# An antibody Fv against a charged and aromatic face of CoA pyrophosphatase

This site on the CoA pyrophosphatase of Spiribacter salilacus posed a problem of mixed chemistry. Arginines and acidic residues lay among aromatic rings, prolines and exposed loop backbone. A binder had to cover the nonpolar patches while finding partners for the polar groups it removed from water.

Target sequence: MNNSKPLVRQAAVLVGLVERPGGDRLILTRRSLALPDHAGQICFPGGVVEPQDRHHTAAALREAQEEVGLDSRFVQVTHQLPRYLTGTGFEVTPVVGRIDPAALLLPCLAEVVEIFEIPVAAVLQRAAYRPFRYPYRGRKRLLWALPYGPYYIWGATAAILVRFRWQMLRQSGRYMLPQDSLAMPSASRVSIRDSS

Starting Fv: VH: EVQLVESGGGLVQPGGSLRLSCAASGFNFDDHDMHWVRQAPGKGLEWVASIYPGDGTTYYADSVKGRFTISADTSKNTAYLQMNSLRAEDTAVYYCARAVIIDGPYALLLYWGQGTLVTVSS VL: DIQMTQSPSSLSASVGDRVTITCRASQSIYNQLAWYQQKPGKAPKLLIYSAKFLQSGVPSRFSGSRSGTDFTLTISSLQPEDFATYYCQQGDFSSITFGQGTKVEIK

Backbone model:
């Protein structure tokens, strides 16, 4: 088998939708400050894929059970979004699933200090996204953020929300107009040759 | 367990120089922002400088720009604050701290050293 | 530049009192505010992060809240070990701002 596991760690997250009055919402968490990675950050339920996981979907569901008490029998997995390679050396597989509104979610306080929801309508609102440059490992990486109330969703989580948004707009059955897509600032504004 | 130990404080005359050290252990030094925060006697906390040891990126408070230099030696897991052209108002306890990044632009100073006193007096 | 206005600068209180300390940011900082406790001769100690979450080991009599750009630290029933100076803090890797501090003294 392949030689390079230590260079890119595999992770899976659950992009969980729940139907509520007023429309679908996405489940997010705030991680415990005691965790070794991404401490205190806003994330989807999820974590590192472990050897005993049969596949990335199993990892996402296992982590959701551990972190927020979500019984996988309440989750109908539908598909995966394109993988996202973080600046921190994780390749994240987003697993999309529908969560039964009757599911009881309770934070495991060793791992998660807060569970909250954001409306899909907020994720689709192009004008709400903020680009910013984040210095990381000698480079300025261009990232998205999505402020929502007191929350500042950024980094890999925001990048996955952008991917979810693109998919949702494509699935509407209405036209995927170019003006409705979010785009990263073009490479001409940040030369790859100059920034490396 | 994370530990930060400052050293190098002492008495120095105005216009003089002093170098502070912050010896770090219990974490991957290359991957975490290090900060200096000072506190003049009877006064509040004032941020001084930060460094990311992995790439050497630095930032400074306006009050110290041009006079102080923060640096890091990753082989020794140690951050430094070189203080030049010292003034009486630089008299303070100097703390080093390790930050945790929470919400992108939000830094949390979770781990602090015990502090080292710098006195600038004739 | 984000300004943090912390009040009061000092207060006197008795054991058992409810104490409230406020910080106001000059613009939105979302929930990105920390509270620290400092006792004389000691380094500051984190109490609350992201406006309202208690650090491990912090007693439940401490709480934090946010209303827009106004942030509040509350001690529901002051204990002898709570006489200290309290600071709010915001900022990132490039610039950090503390409030000026609130000294809580025994009456």
């Amino acid at each position: 088998m392949n030689n390079s596991k230590p260079l890119v760690r595999q992770a899976a997250v659950l992009v969980g939708l729940v139907e509520r009055p007023g429309g679908d919402r996405l489940i997010l968490t705030r991680r415990s400050l005691a965790l070794p990675d991404h401490a205190g950050q806003i994330c989807f339920p999820g974590g590192v894929v472990e050897p005993q996981d049969r596949h990335h979907t199993a990892a996402a569901l296992r982590e959701a059970q551990e972190e927020v008490g979500l019984d996988s029998r309440f989750v109908q997995v539908t598909h995966q979004l394109p993988r996202y390679l973080t600046g921190t050396g994780f390749e994240v597989t987003p697993v999309v699933g529908r969560i039964d509104p009757a599911a009881l979610l309770l934070p495991c306080l060793a791992e998660v200090v807060e569970i909250f929801e954001i409306p899909v309508a907020a994720v689709l609102q192009r004008a709400a996204y903020r680009p910013f440059r984040y210095p990381y490992r000698g480079r300025k990486r261009l990232l998205w953020a999505l402020p929502y109330g007191p929350y500042y969703i950024w980094g890999a989580t925001a990048a996955i929300l952008v991917r979810f948004r693109w998919q949702m707009l494509r699935q509407s059955g209405r036209y995927m107009l170019p003006q409705d897509s979010l785009a990263m600032p073009s490479a001409s504004r940040v030369s790859i040759r100059d920034s490396s | 367990e994370v530990q930060l130990v400052e050293s190098g404080g002492g008495l120095v005359q105005p216009g003089g120089s002093l170098r502070l050290s912050c010896a770090a252990s219990g974490f991957n030094f290359d991957d975490h922002d290090m900060h200096w925060v000072r506190q003049a006697p009877g006064k509040g906390l004032e941020w001084v400088a930060s460094i990311y040891p992995g790439d050497g990126t630095t930032y400074y408070a306006d009050s110290v720009k041009g006079r102080f230099t923060i640096s890091a030696d990753t082989s020794k897991n140690t951050a430094y604050l070189q203080m030049n052209s010292l003034r009486a108002e630089d008299t303070a306890v100097y703390y080093c701290a390790r930050a945790v990044i929470i919400d992108g632009p939000y830094a949390l100073l979770l781990y602090w050293g015990q502090g080292t006193l710098v006195t600038v007096s004739s | 530049d984000i300004q943090m206005t912390q009040s009061p600068s000092s207060l006197s209180a008795s054991v058992g009192d409810r104490v409230t300390i406020t910080c106001r940011a000059s613009q939105s900082i979302y929930n990105q505010l920390a509270w620290y406790q400092q006792k004389p001769g000691k380094a500051p100690k984190l109490l609350i992060y992201s406006a309202k979450f208690l650090q491990s080991g912090v007693p439940s009599r401490f709480s934090g809240s946010r209303s827009g750009t106004d942030f509040t630290l509350t001690i529901s029933s002051l204990q002898p070990e709570d006489f200290a100076t309290y600071y709010c803090q915001q900022g990132d890797f490039s610039s950090i701002t503390f409030g000026q501090g609130t000294k809580v003294e025994i009456k």

All structures and outcomes below were computational predictions, and none was observed in an experiment. H: and L: mark the binder's heavy and light chains, and residues without a prefix belong to the target. Numbering is sequential along each chain rather than by an antibody scheme.

In the starting model, CDR-H3 met G40, Q41, Y152 and W154 and paired H:D103 with R30. H:L108, H:L110 and L:Y49 gathered around L33. CDR-L1 lay against P147, P150 and Y152, CDR-L2 faced R30, V113 and E114, and H:D55 reached R137 and G138. This design was the first lead.

## Variant 1

The changes were T to D at position H:57 and F to V at position L:53. H:T57, in CDR-H2, had no lasting target contact, while L:F53, in CDR-L2, rested against R30, V113 and E114. The variant scored far below the current lead.

L:V53 reached only R30, and H:D57 found no partner. The salt bridge from L:K52 to E114 and the backbone hydrogen bond from L:N31 to P150 disappeared. Removing the ring may have loosened these neighbours in this pose, although a cost from the new acid could not be excluded.

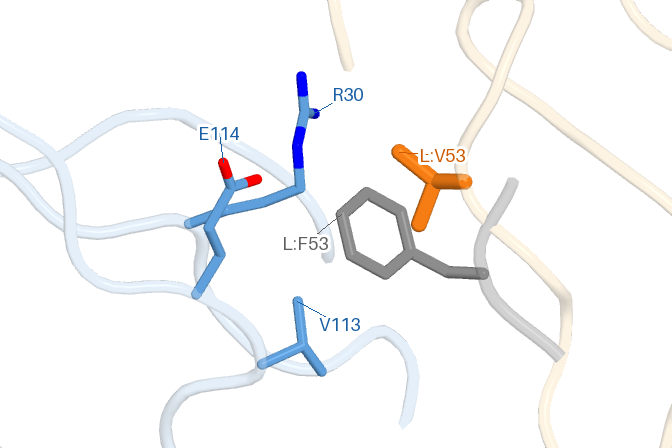
F to V at position L:53, with the old side chain in gray, the new one in orange, and target residues R30, V113 and E114 in blue. In every panel, a dashed line is a polar contact in that particular model; a bond that most other predictions lack is treated as absent in the text.

## Variant 2

I to G at position H:102 was paired with S to T at position L:50. H:I102, in CDR-H3, lay against G40 and hydrogen-bonded to W154 through its backbone. L:S50, in CDR-L2, only grazed R30. Together the changes scored far below the current lead.

No reliable pose emerged. Glycine may have left the loop too flexible, but there were no contacts to check this against.

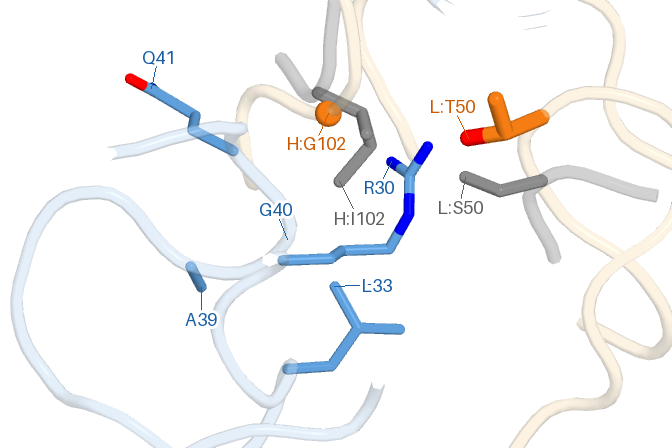
I to G at position H:102 and S to T at position L:50, with target residues R30, L33, G40 and Q41.

## Variant 3

This variant combined I to P at position H:102 with S to G at position L:95. The isoleucine engaged G40 and W154, whereas the CDR-L3 serine had no regular partner. It scored far below the current lead.

H:P102 still touched G40 but lacked the backbone hydrogen bond to W154. L:G95 gained a backbone hydrogen bond to R193, which perhaps did not make up for that loss.

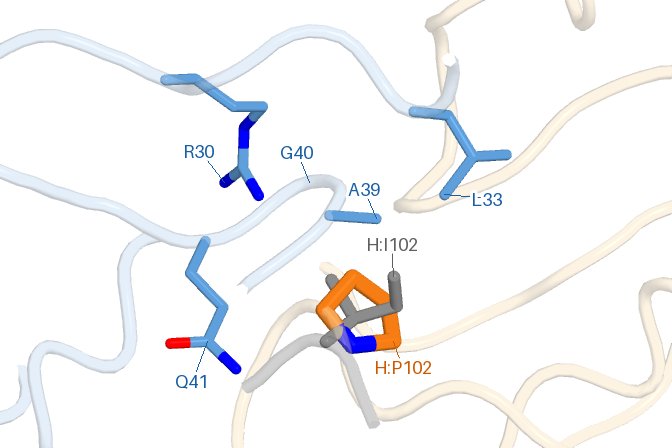
I to P at position H:102, shown with target residues A39, G40 and Q41.

## Variant 4

I to P at position H:102, the contact with G40 and W154, was now combined with K to Y at position L:52, where the CDR-L2 lysine formed a salt bridge with E114. The pair scored above the current lead and was carried forward.

The pose shifted, and H:P102 kept both the G40 contact and the W154 hydrogen bond. L:Y52 settled against P150, which L:N31 released. H:V100 gained A39, and L:F53 exchanged V113 for Y151. Given variant 3, proline's value seemed to depend on context, perhaps on a pose that preserved the bond to W154.

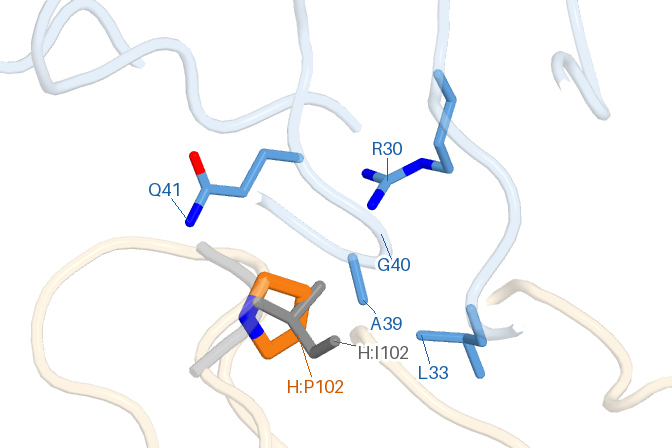
I to P at position H:102, with target residues R30, L33, G40 and Q41.

## Variant 5

Neighbouring CDR-H3 residues changed: D to K at position H:103 and G to L at position H:104. The aspartate paired with R30 and leaned on Y152, and the glycine brushed F132, Y134, Y152 and W154. The result scored far below the current lead.

In an altered pose, H:K103 lay against H38 and Q41, with a backbone hydrogen bond to Q41, and H:L104 touched G40. H:I101 lost its hold on Q41, Y134 and W154. Placing a positive charge near R30 and adding bulk beside the aromatic residues were both plausible causes.

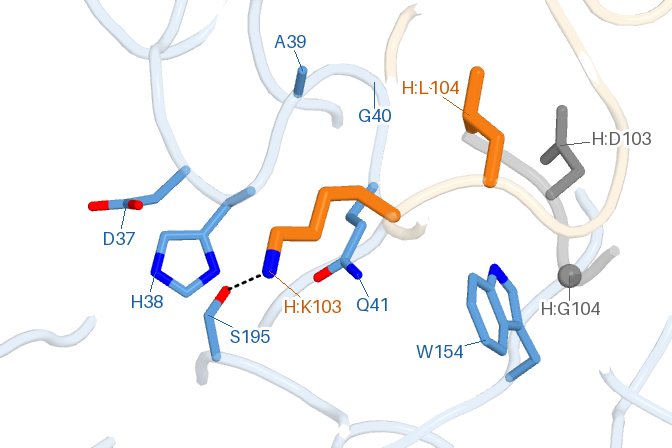
D to K at position H:103 and G to L at position H:104, with the old binder overlaid on the new pose near target residues H38, G40, Q41 and W154.

## Variant 6

P to I at position H:102 came with Q to L at position L:32. The proline contacted G40 and W154, and the CDR-L1 glutamine made glancing contact with Y152. This combination scored far below the current lead.

The binder could not be placed with confidence. Isoleucine had fitted the starting pose, so it may have suited the shifted one less well, or leucine may have removed a useful polar group.

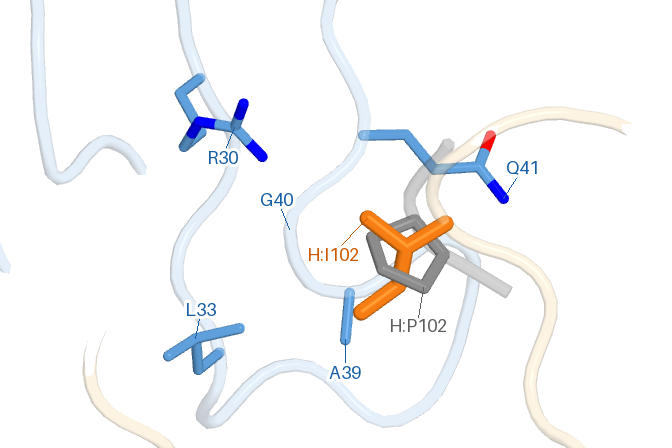
P to I at position H:102, with target residues A39, G40 and Q41.

## Variant 7

The changes were Y to W at position H:52, a CDR-H2 site without persistent target contact, and S to E at position L:50, where serine skimmed R30. They scored far below the current lead.

No dependable pose was available to explain this. An acid near R30 might seem attractive, but either enlarged side chain could have crowded its surroundings.

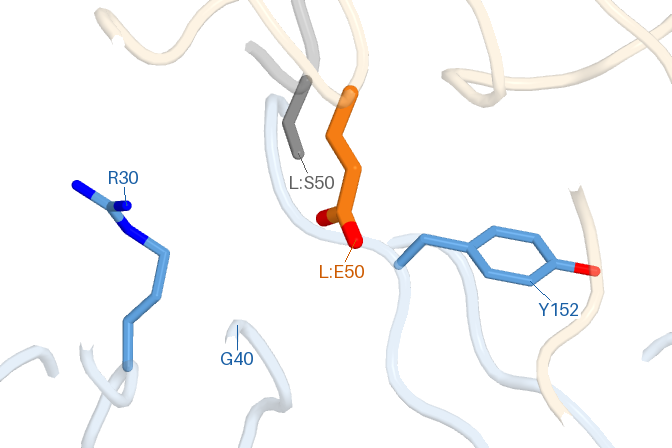
S to E at position L:50, with target residues R30, G40 and Y152.

## Variant 8

I to E at position H:101 accompanied Q to N at position L:32. H:I101, in CDR-H3, sat against Y134 and W154 and hydrogen-bonded to Q41 through its backbone. L:Q32 hardly reached Y152. The variant scored far below the current lead.

Its pose was uncertain. Burying a carboxylate against aromatic rings would probably be costly, though the shorter amide at L:32 may have contributed.

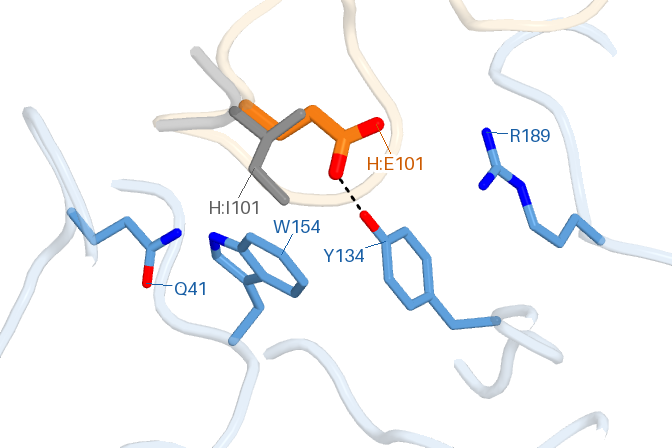
I to E at position H:101, with target residues Q41, Y134, W154 and R189.

## Variant 9

F to V at position L:53 was paired with D to T at position L:92. The phenylalanine now touched R30 and Y151, and the CDR-L3 aspartate had no stable contact. Scoring above the current lead, this variant replaced it.

L:V53 kept R30, and L:T92 stayed unengaged. L:S50 gained a hydrogen bond to R30, L:Y52 gained one to E114, and L:N31 returned to P150. In contrast to variant 1, valine now had tyrosine beside it, and its smaller size may have let CDR-L2 settle closer. Removing the charge at L:92 could also have mattered.

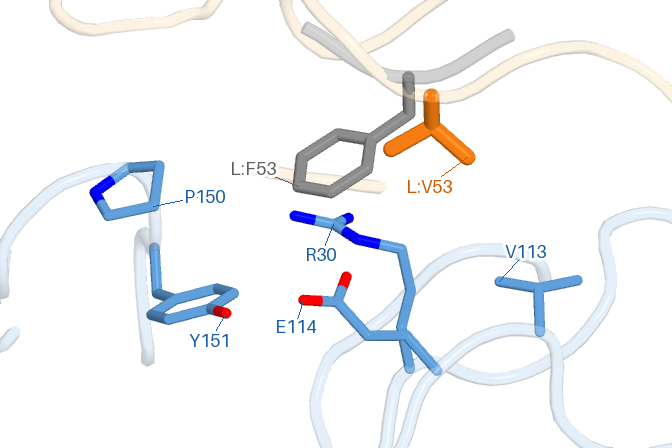
F to V at position L:53, with target residues R30, E114, P150 and Y151.

## Variant 10

Here I to V at position H:101 joined S to Y at position L:50. The isoleucine contacted Q41, Y134 and W154, and the serine hydrogen-bonded to R30. The pair scored far below the current lead.

The prediction gave no trustworthy pose. Every replacement of L:S50 so far had been larger and had belonged to a failed pair, suggesting limited room, but none was tested alone.

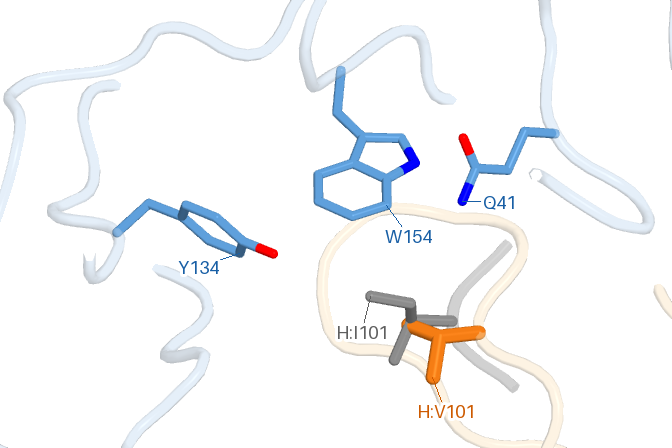
I to V at position H:101, with target residues Q41, Y134 and W154.

## Variant 11

I to F at position H:101 was combined with S to G at position L:95. The isoleucine engaged Q41, Y134 and W154, while the serine had no consistent partner. This design scored above the current lead and took its place.

H:F101 retained the backbone hydrogen bond to Q41 without isoleucine's packing, and L:G95 made no lasting contact. The gains appeared in CDR-L1: L:I29 touched R193, L:Q32 hydrogen-bonded to it, and L:Y30 hydrogen-bonded to D194. Losses included the contacts of H:D55 with R137 and L:F93 with Y134. The benefit therefore looked indirect, possibly through engagement of the helix bearing R193 and D194, and could not be assigned to either change.

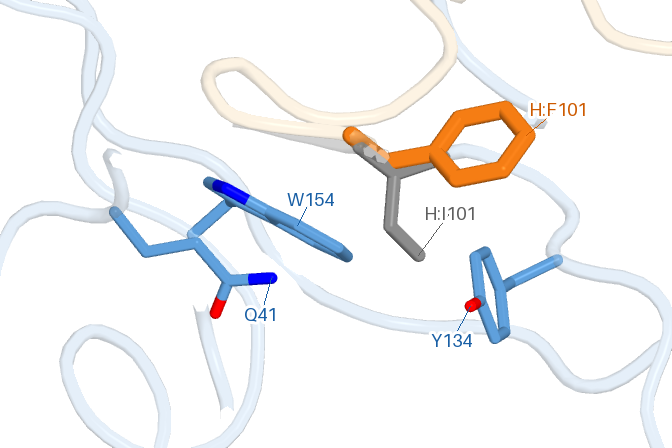
I to F at position H:101, with target residues Q41, Y134 and W154.

## Variant 12

Both changes fell in CDR-H3: D to Y at position H:103 and P to T at position H:105. The aspartate bridged to R30 and touched Y152, and the proline rested on R193. The variant scored far below the current lead.

No convincing pose was found. As in variant 5, the acid facing R30 was gone, which suggested that the salt bridge mattered. Losing proline's rigidity was another possible cost.

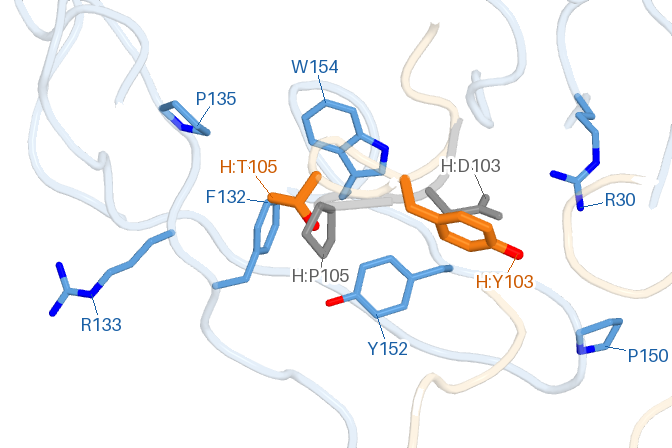
D to Y at position H:103 and P to T at position H:105, with target residues R30, F132, Y152 and W154.

## Variant 13

L to Y at position H:110 came with Y to T at position L:52. The CDR-H3 leucine lay against L33, while the tyrosine covered P150 and E114 and hydrogen-bonded to the latter. These changes scored below the current lead.

H:Y110 still met L33, but L:T52 only brushed P150. The pose moved, bringing H:F101 onto W154 while light-chain contacts with R193 and D194 were lost. Threonine was probably too short to span P150 and E114, though the larger residue at H:110 may also have moved the binder.

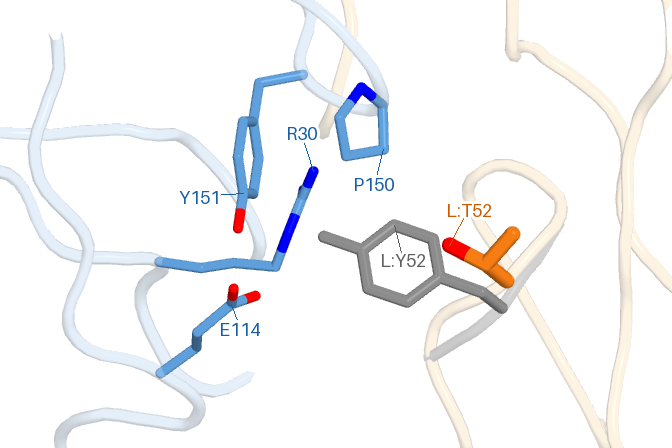
Y to T at position L:52, with target residues R30, E114, P150 and Y151.

## Variant 14

The changes were Y to F at position H:106, a CDR-H3 site with no sustained contact, and Y to L at position L:30. That CDR-L1 tyrosine lay on P147 and Y152 and hydrogen-bonded to D194. The variant scored about level with the current lead, which was retained.

H:F106 remained unengaged, and L:L30 kept only Y152. Light-chain contacts with R193 fell away, while L:F93 regained Y134. The contacts did not readily explain the tie, which suggested that the bonds to the helix were dispensable here.

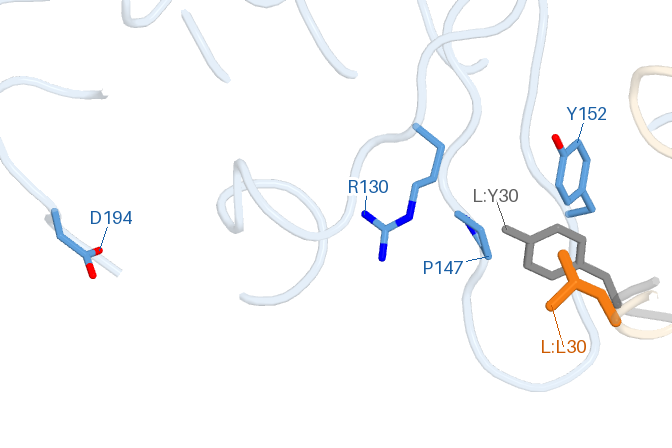
Y to L at position L:30, with target residues R130, P147, Y152 and D194.

## Variant 15

D to G at position H:30, in CDR-H1, was paired with Y to G at position H:106. Neither original residue contacted the target consistently. The design scored roughly even with the current lead and was not adopted.

Neither glycine engaged the target. L:Y30 traded its hydrogen bond to D194 for bonds to the backbone of Y148 and G149. The removed side chains apparently contributed little to predicted binding.

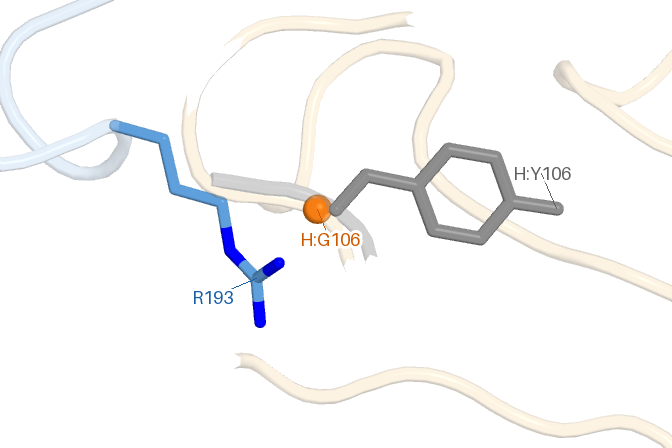
Y to G at position H:106, with target residue R193.

## Variant 16

L to V at position H:110 accompanied Y to A at position L:30. The leucine touched L33, and the tyrosine engaged P147, Y152 and D194. This pair scored far below the current lead.

H:V110 scarcely reached L33, L:A30 had no stable contact, and L:S50 lost its hydrogen bond to R30. Compared with variants 13 and 14, the result suggested that these positions needed enough bulk to reach L33 and Y152, although their shares of the loss were unresolved.

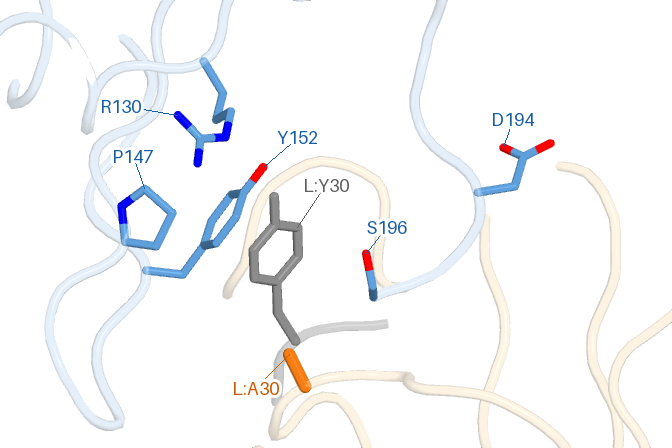
Y to A at position L:30, with target residues R130, P147, Y152 and D194.

## The resulting design and the target's preferences

Variant 11 was the best overall, scoring far above the start with a confidently predicted interface. Its new residues were H:F101, H:P102, L:Y52, L:V53, L:T92 and L:G95.

Final sequence: VH: EVQLVESGGGLVQPGGSLRLSCAASGFNFDDHDMHWVRQAPGKGLEWVASIYPGDGTTYYADSVKGRFTISADTSKNTAYLQMNSLRAEDTAVYYCARAVFPDGPYALLLYWGQGTLVTVSS VL: DIQMTQSPSSLSASVGDRVTITCRASQSIYNQLAWYQQKPGKAPKLLIYSAYVLQSGVPSRFSGSRSGTDFTLTISSLQPEDFATYYCQQGTFSGITFGQGTKVEIK

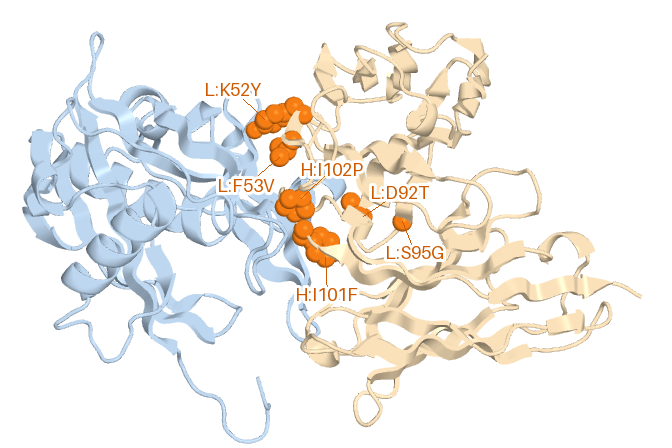
The whole final complex, with the target in pale blue, the binder in pale orange, and side chains that differ from the start as orange spheres.

Because changes came in pairs, preferences at single positions remained inferences. In CDR-H3, the predictions favored a large hydrophobic residue at H:101 and, in the shifted pose, proline at H:102, with their backbones bonded to Q41 and W154 respectively. They also favored an acid at H:103 facing R30, and enough nonpolar bulk at H:110 to join H:L108 and L:Y49 around L33.

In the light chain, they favored a small hydrogen-bonding residue at L:50 near R30, tyrosine at L:52 spanning E114 and P150, and a side chain at L:30 large enough to cover Y152. Valine at L:53 did well only in designs carrying L:Y52, while H:30 and H:106 appeared tolerant of change.

The predictions disfavored designs that removed the acid at H:103, put charge at H:101 or glycine at H:102, enlarged L:50, or trimmed the contacts with L33 and Y152 together.